The target was a type II toxin-antitoxin system HigB family toxin from Marinobacter.

Target sequence: MRLVGRERVSSSNIGDPSAQAWLSVWMSEISEAQWSSPCDLLDHYPSAQDQGNGMFLFSIGDRGLYLEVLISFSQKIACILHISESNES

Starting nanobody binder, numbered sequentially along its chain: EVQLQASGGGLVQAGGSLRLSCAASRSLSDFIFFGWYRQAPGKQRELVASILGDDTTYYPDSVKGRFAISRDNAENTVYLQMNSLKPEDTAVYYCNTYDEGDQEFWGQGTQVTVSS

Co-folded model of the target and the binder:
Amino acid sequence: MRLVGRERVSSSNIGDPSAQAWLSVWMSEISEAQWSSPCDLLDHYPSAQDQGNGMFLFSIGDRGLYLEVLISFSQKIACILHISESNES
Amino acid sequence: EVQLQASGGGLVQAGGSLRLSCAASRSLSDFIFFGWYRQAPGKQRELVASILGDDTTYYPDSVKGRFAISRDNAENTVYLQMNSLKPEDTAVYYCNTYDEGDQEFWGQGTQVTVSS
């Protein structure tokens, strides 16, 4: 898929090396992915959360961090929007 | 170089409506993503609406059902219709895009103030 918004990862204030490694692998995998539907995505990332209308949350390890991504399967585009933290349990 | 011009902000009473416009200096078909963001004083900039080239739209829960993003390819303009406005919607609103070359562009902000 065409991945855009990579600078939002590099400009984020994530000091956790394991989270950075997870994101690096994720960016490589999404760039090579040829997903045609949400089902294809969830087969690869079963813990991803489908928020509807192309929005997905990817859990970054067990750190309480989420990668927010907007995906068009018809255009094969993934756009990184934000990295959020769960401040509440 | 791409330029985005946001306009349509203003003062409105709670429960009112505004329509923001983001005029692009190029054909909208050159872009793969449009987003509206807002930033209140002392807060982080947050996404309030987005639209992809296939018209896939997204809204966070805080505005879902109240805000609507749309585009007019003939006018090279993206709109944000804001209904049922609340004082907490008060912010500077920005439009943002990515082109097919993964370049990010931001418009100037337009102030929206919602009085109670």
């Amino acid at each position: 898929m065409r991945l855009v918004g990579r600078e939002r990862v590099s400009s984020s204030n994530i000091g956790d090396p394991s989270a950075q490694a997870w994101l690096s692998v994720w960016m490589s995998e999404i760039s090579e992915a040829q997903w045609s539907s949400p089902c294809d995505l969830l087969d690869h990332y079963p813990s991803a959360q489908d928020q509807g209308n192309g929005m997905f949350l990817f859990s970054i390890g067990d750190r309480g961090l989420y990668l927010e991504v907007l995906i068009s399967f018809s255009q094969k585009i993934a756009c990184i929007l934000h990295i959020s933290e769960s401040n509440e349990s | 170089e791409v330029q985005l011009q946001a306009s349509g902000g203003g003062l409105v009473q709670a429960g009112g409506s505004l329509r923001l416009s983001c005029a692009a200096s190029r054909s909208l078909s050159d872009f793969i993503f449009f987003g509206w963001y807002r930033q209140a004083p002392g807060k982080q900039r947050e996404l309030v609406a987005s639209i992809l080239g296939d018209d896939t739209t997204y809204y966070p829960d805080s505005v879902k059902g109240r805000f609507a993003i749309s585009r007019d390819n003939a006018e090279n303009t993206v709109y944000l219709q804001m209904n049922s406005l609340k004082p907490e919607d008060t912010a500077v609103y920005y439009c943002n895009t990515y082109d097919e070359g993964d370049q990010e562009f931001w418009g100037q902000g337009t102030q929206v103030t919602v009085s109670s």

None of these binders was made or assayed; all structures and binding effects are computed predictions.

## Trial 1: E100L

E100L replaced a glutamate in the binder's CDR3 loop that only grazed the target's R2. The predicted effect on binding was essentially nil. L100 made a backbone hydrogen bond to R2, while the binder's G53 lost its backbone hydrogen bond to target Q75, so gain and loss may have cancelled. The starting sequence remained the working design.

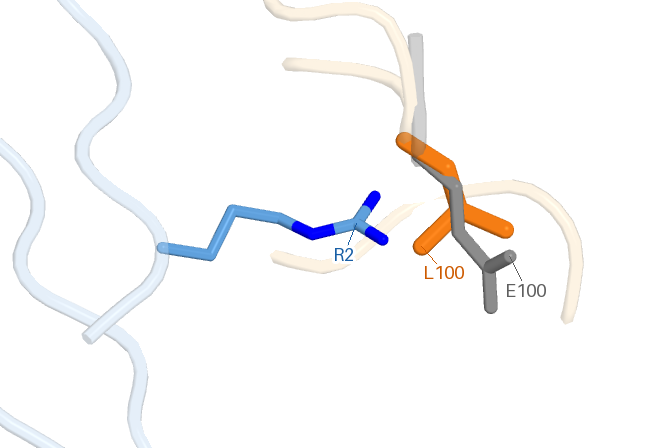
E100L beside target R2, with the old side chain gray, the new one orange and the target blue. Throughout, dashed lines are the polar contacts of just the one model drawn; the description keeps to bonds found in a majority of the models.

## Trial 2: Y58E

Y58E put an acid in place of a CDR2 tyrosine that rested against target M55. Binding was predicted to be compromised, and the substitution was dropped. E58 could not be placed reliably, but a charged carboxylate would plausibly be a poor partner for the nonpolar methionine.

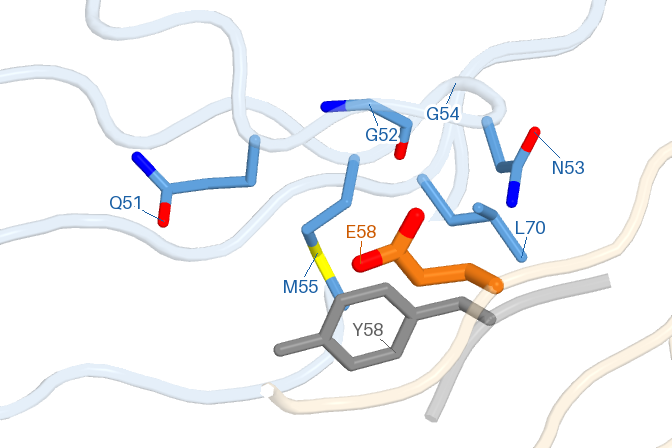
Y58E with target residues including N53, M55 and L70.

## Trial 3: E104H

E104H changed a CDR3 glutamate that formed a salt bridge with target R8 but also lay near the like charge of target E7. This binder was expected to bind more avidly than the working design, and took its place. H104 packed against E7, suggesting that relief from repulsion was worth more than the salt bridge. Elsewhere, binder G53 lost its backbone hydrogen bond to target Q75, and binder Y98 its contact with target C79.

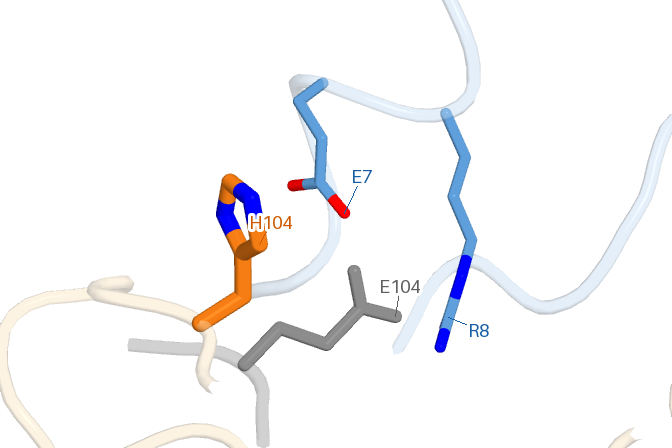
E104H beside target E7 and R8.

## Trial 4: L52K

L52K introduced a lysine where a CDR2 leucine lay against L70 and S72 on a target strand. In the model, the binder held the target far less firmly, so leucine stayed. No dependable position emerged for K52. A likely cost was stripping water from a charged group to fit it beside the target's leucine.

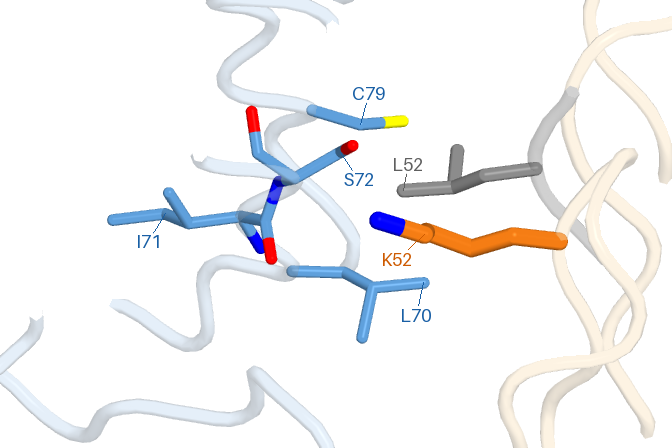
L52K with target L70, I71, S72 and C79.

## Trial 5: L52S

L52S exchanged the same leucine, the neighbor of target L70 and S72, for a small polar residue. The complex was predicted to be much less stable, and serine was not adopted. Its contacts were uncertain. Since serine is neutral, charge alone could not explain both results here; the shared problem was probably the loss of leucine's hydrophobic bulk.

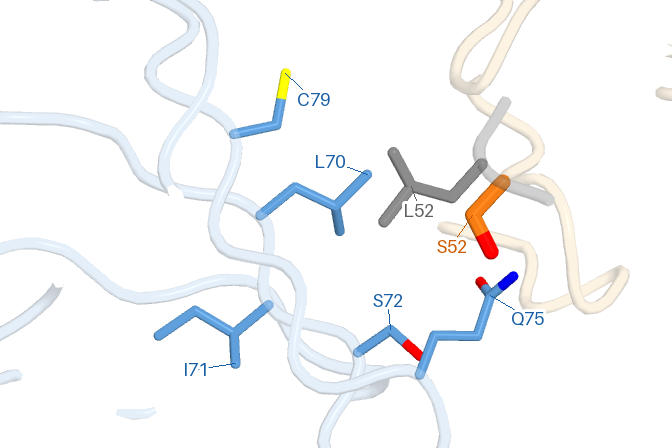
L52S with target L70, I71, S72, Q75 and C79.

## Trial 6: D102R

D102R reversed the charge of a CDR3 aspartate that touched target V4, hydrogen-bonded to the backbone of G5 and formed a salt bridge with R6. Predicted binding went down, and aspartate was retained. The model left the placement of R102 unsettled. Arginine would presumably repel the target's R6, and its side chain cannot accept hydrogen bonds as a carboxylate does.

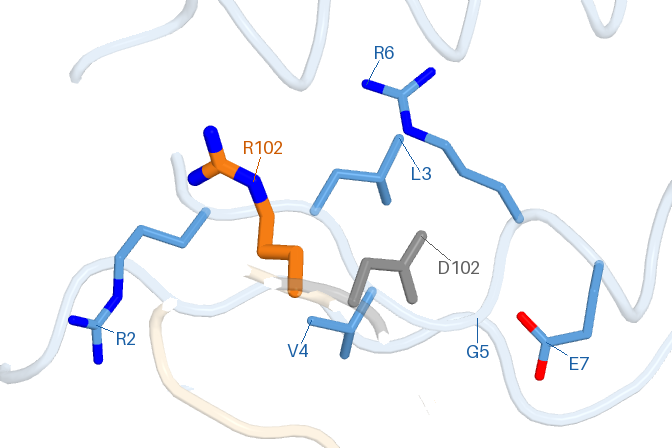
D102R alongside the target stretch from R2 to E7.

## Trial 7: F33T

F33T removed a CDR1 aromatic ring that contacted target C79 and L81. The variant was expected to bind about as avidly as the working design, which stayed unchanged. T33 reached C79 but not L81, and the binder's framework residue Y37 gained packing against target R8. The large ring appeared to be dispensable.

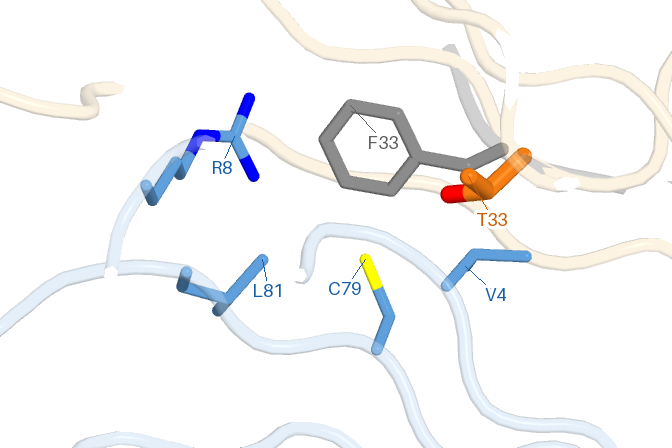
F33T with target V4, R8, C79 and L81.

## Trial 8: Y58I

Y58I put a branched aliphatic residue in place of the CDR2 tyrosine, which in the working design lay against target M55, L70 and L81. The binder's predicted hold on the target loosened, and tyrosine was kept. I58 had no trustworthy modelled position. Hydrophobicity alone seemed insufficient here, perhaps because isoleucine lacks the reach and flat face of a ring.

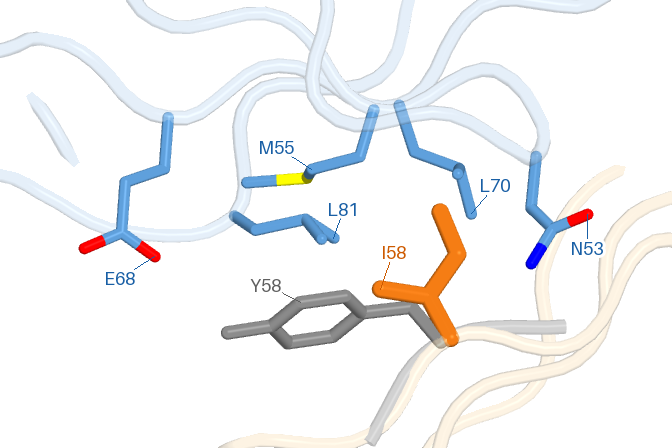
Y58I laid onto the earlier design's pose, with target N53, M55, E68, L70 and L81.

## Trial 9: T57H and H104Y

T57H changed a CDR2 threonine that only brushed target N53, while H104Y changed the CDR3 histidine resting on target E7. The computed complex was about equally stable, and neither substitution was carried forward. H57 still scarcely reached N53, and Y104 still packed against E7. This fitted the idea that another uncharged ring could serve at position 104, although the pairing could have hidden opposing effects.

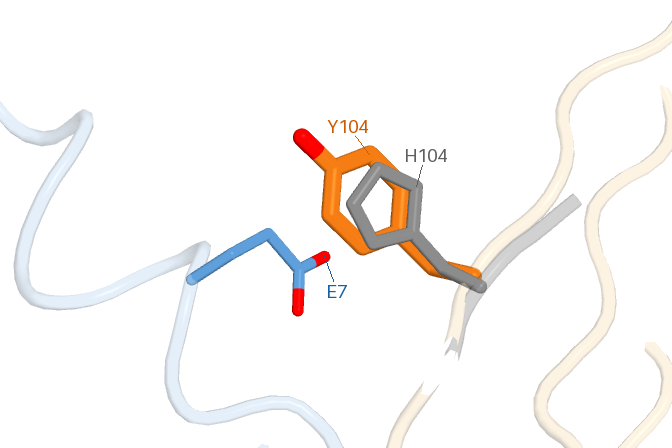
H104Y beside target E7.

## Trial 10: D102F

D102F placed a nonpolar ring where the CDR3 aspartate engaged target V4, G5 and R6. The prediction was that binding would suffer, so the working design kept D102. Contacts for F102 could not be assigned with confidence. Phenylalanine brings no positive charge, which suggested that losing the aspartate's hydrogen bond and salt bridge was costly even without added repulsion.

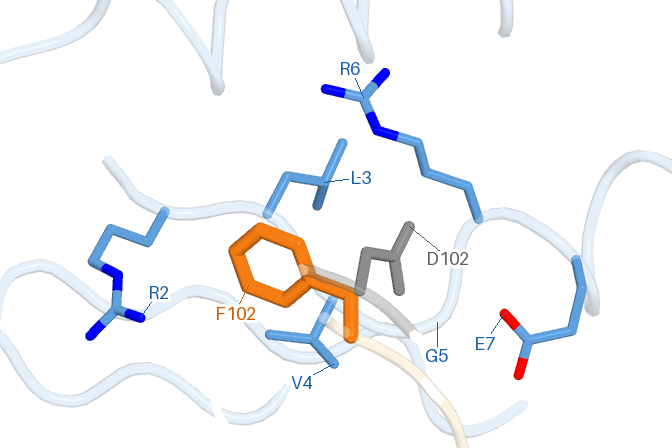
D102F with target R2, L3, V4, G5, R6 and E7.

## Trial 11: I32V and E100Y

I32V shortened a CDR1 side chain touching target R2, V4 and I77. E100Y replaced the CDR3 glutamate, which by now packed against R2 and formed a salt bridge with it. The resulting binder was expected to bind more avidly and became the working design.

V32 kept its contacts with V4 and I77 but gave up R2, while Y100 lay against R2 and made a backbone hydrogen bond to it. Aromatic rings often pack well against arginine, and the smaller valine may have made room, but neither substitution was tried alone.

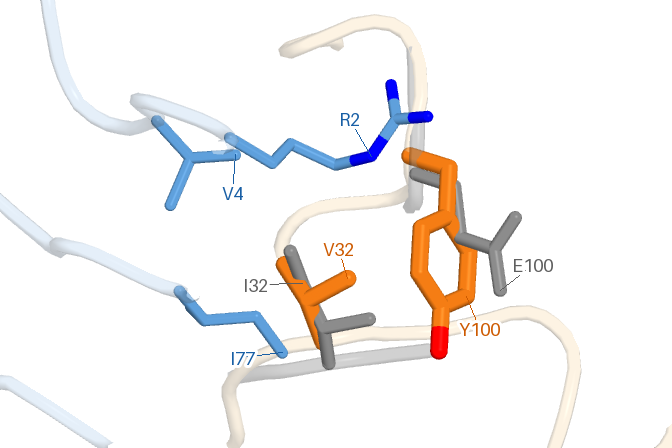
I32V and E100Y with target R2, V4 and I77.

## Trial 12: F33D

F33D put a short acid in place of the CDR1 ring next to target C79 and L81. The modelled binder gripped the target far less firmly and was set aside. D33 could not be located with any certainty. Because the similarly small threonine had been tolerated, the likelier cause was a charge beside nonpolar residues rather than lost size.

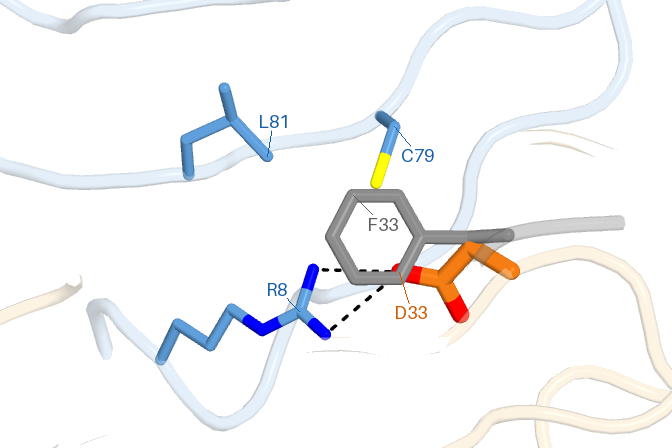
F33D with target R8, C79 and L81.

## Trial 13: F33Q

F33Q offered target C79 and L81 a neutral amide in place of the same phenylalanine. Predicted stability of the complex was about the same, and the working design did not change. Q33 contacted only C79, as threonine had. This supported the inference that the site accepted polarity much more readily than a negative charge.

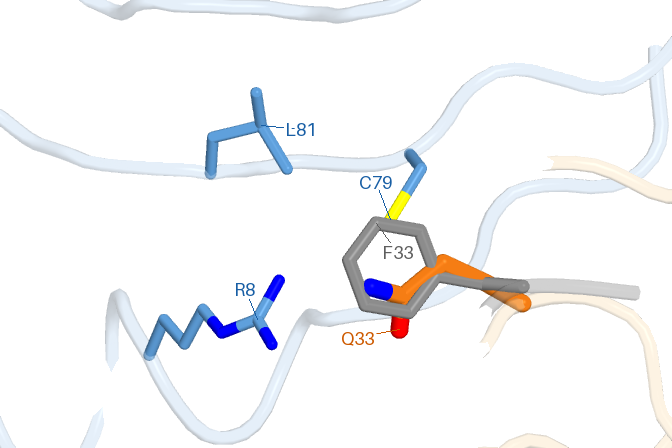
F33Q with target R8, C79 and L81.

## Trial 14: Y58F

Y58F removed the hydroxyl from the CDR2 tyrosine, then in contact with target M55 and L70. Predicted binding showed no clear shift, and tyrosine remained. F58 preserved those contacts, although binder D102 lost a hydrogen bond to the backbone of target R6. Read alongside glutamate and isoleucine, this result pointed to the aromatic ring as the useful part of Y58.

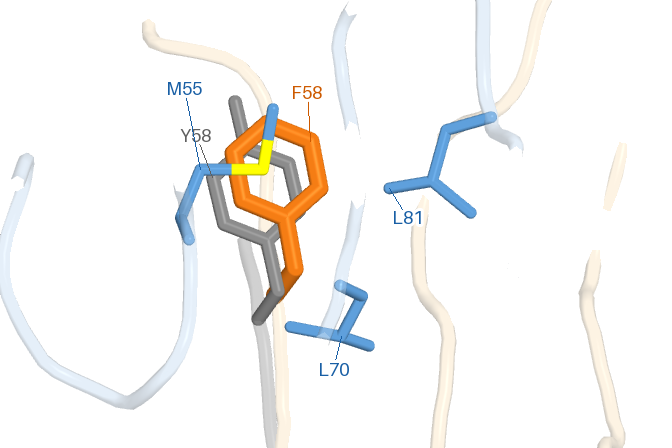
Y58F with target M55, L70 and L81.

## Trial 15: D102W

D102W replaced the CDR3 aspartate, which at this stage packed against target V4 and R6, hydrogen-bonded to the G5 and R6 backbones, and paired with the charge of R6. It also sat near the acidic target E7. Binding was predicted to be severely compromised, and the variant was discarded.

No reliable arrangement was found for W102. Tryptophan probably added crowding to the loss of polar interactions, outweighing any relief from repulsion by E7.

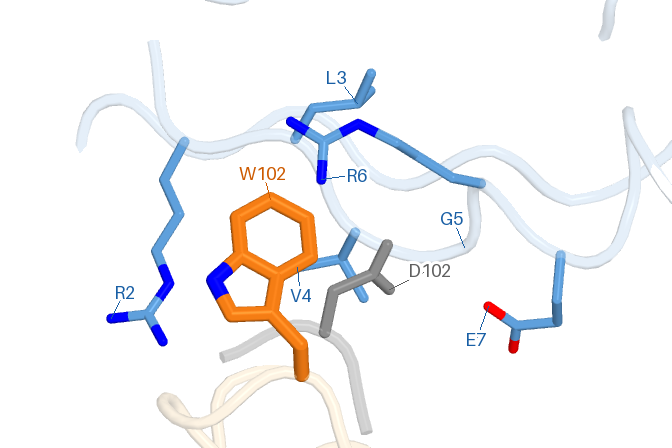
D102W alongside target residues R2 through E7.

## Trial 16: G53P

G53P changed a CDR2 glycine whose backbone, in the working design, again hydrogen-bonded to target Q75. The proline variant was expected to bind more avidly and was carried forward.

P53 packed against target I77, as binder L52 now did too, and binder Y58 regained target L81. Binder D54 lost its backbone hydrogen bond to Q75, and binder D102 was no longer close to target E7. Proline may have helped both by adding nonpolar surface and by restricting a flexible loop.

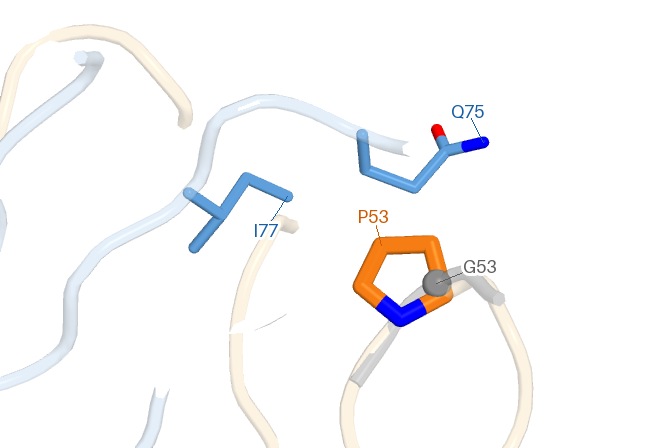
G53P beside target Q75 and I77.

## Trial 17: F33I and T56I

F33I replaced the CDR1 ring on target C79 and L81, and T56I replaced a CDR2 threonine touching target L70. With both, the binder was predicted to hold the target more firmly, and it became the working design.

I33 retained only C79, I56 spanned target L70 and S72, and binder L52 lost touch with target I77. Broader packing by I56 was a plausible source of the gain, given that earlier neutral replacements of F33 had changed little, but no variant separated the substitutions.

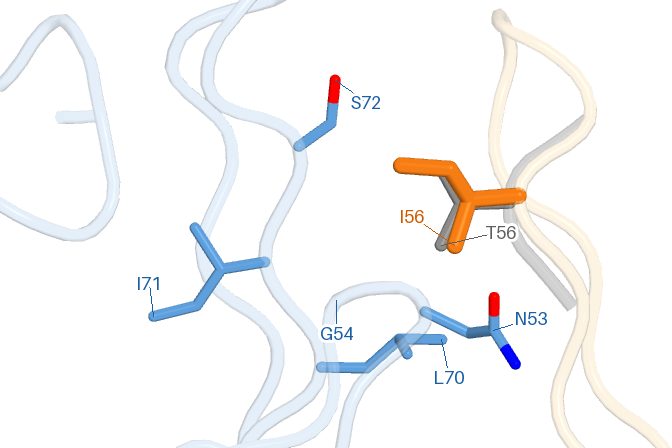
T56I with target N53, G54, L70, I71 and S72.

## Trial 18: P53G

P53G restored glycine where the CDR2 proline rested against target I77. Predicted binding moved downward, so proline stayed. G53 only skimmed target Q75. Binder D54 lost its hydrogen bonds to target S72 and S74 and its packing against Q75, although binder L52 picked up target I71 and C79. These shifts suggested that proline helped to position its neighbors.

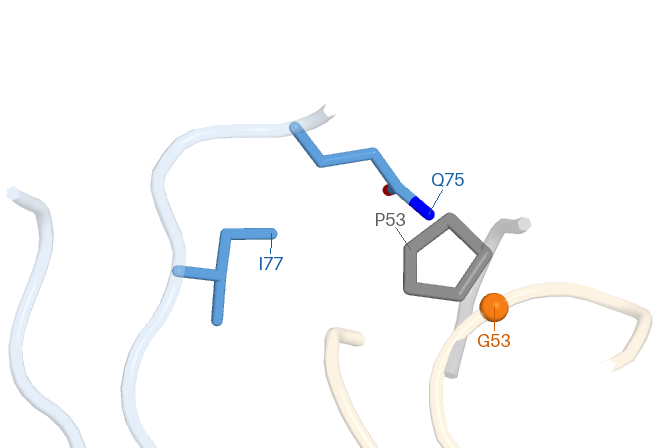
P53G beside target Q75 and I77.

## The final design and what the predictions favored

The best design overall came from trial 17 and carried I32V, F33I, G53P, T56I, E100Y and E104H. It was predicted to bind far better than the starting nanobody, and its interface was modelled with confidence.

Final sequence: EVQLQASGGGLVQAGGSLRLSCAASRSLSDFVIFGWYRQAPGKQRELVASILPDDITYYPDSVKGRFAISRDNAENTVYLQMNSLKPEDTAVYYCNTYDYGDQHFWGQGTQVTVSS

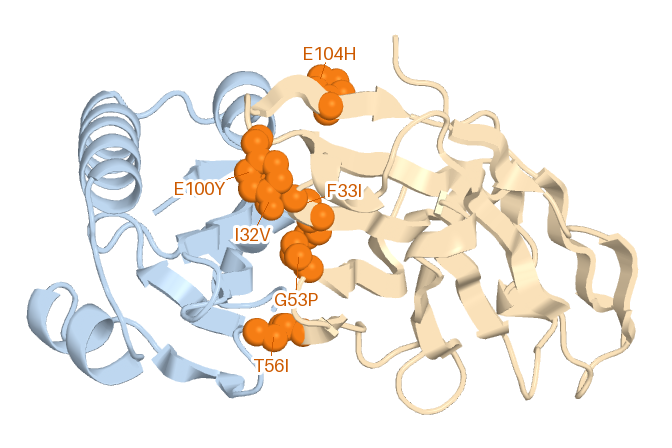
The whole final complex, with the target pale blue, the binder pale orange and the side chains that differ from the start as orange spheres.

Against the target's strands, the predictions favored a largely hydrophobic CDR2: leucine at 52, proline at 53 and an aromatic ring at 58, with isoleucine at 56 favored in combination with I33. Position 33 in CDR1 accepted varied neutral side chains that reached target C79.

Near the target's R6, E7 and R8, they favored aspartate at binder position 102 but an uncharged ring such as histidine at 104. Tyrosine at 100, paired with valine at 32, suited the surface around target R2 and V4. The binder's Y37, L47, D54 and Y98 also carried the interface, but were never varied.

The substitutions to avoid, by these predictions, were lysine or serine at 52, aspartate at 33, loss of the ring at 58, a return to glycine at 53, and basic or aromatic replacements for D102.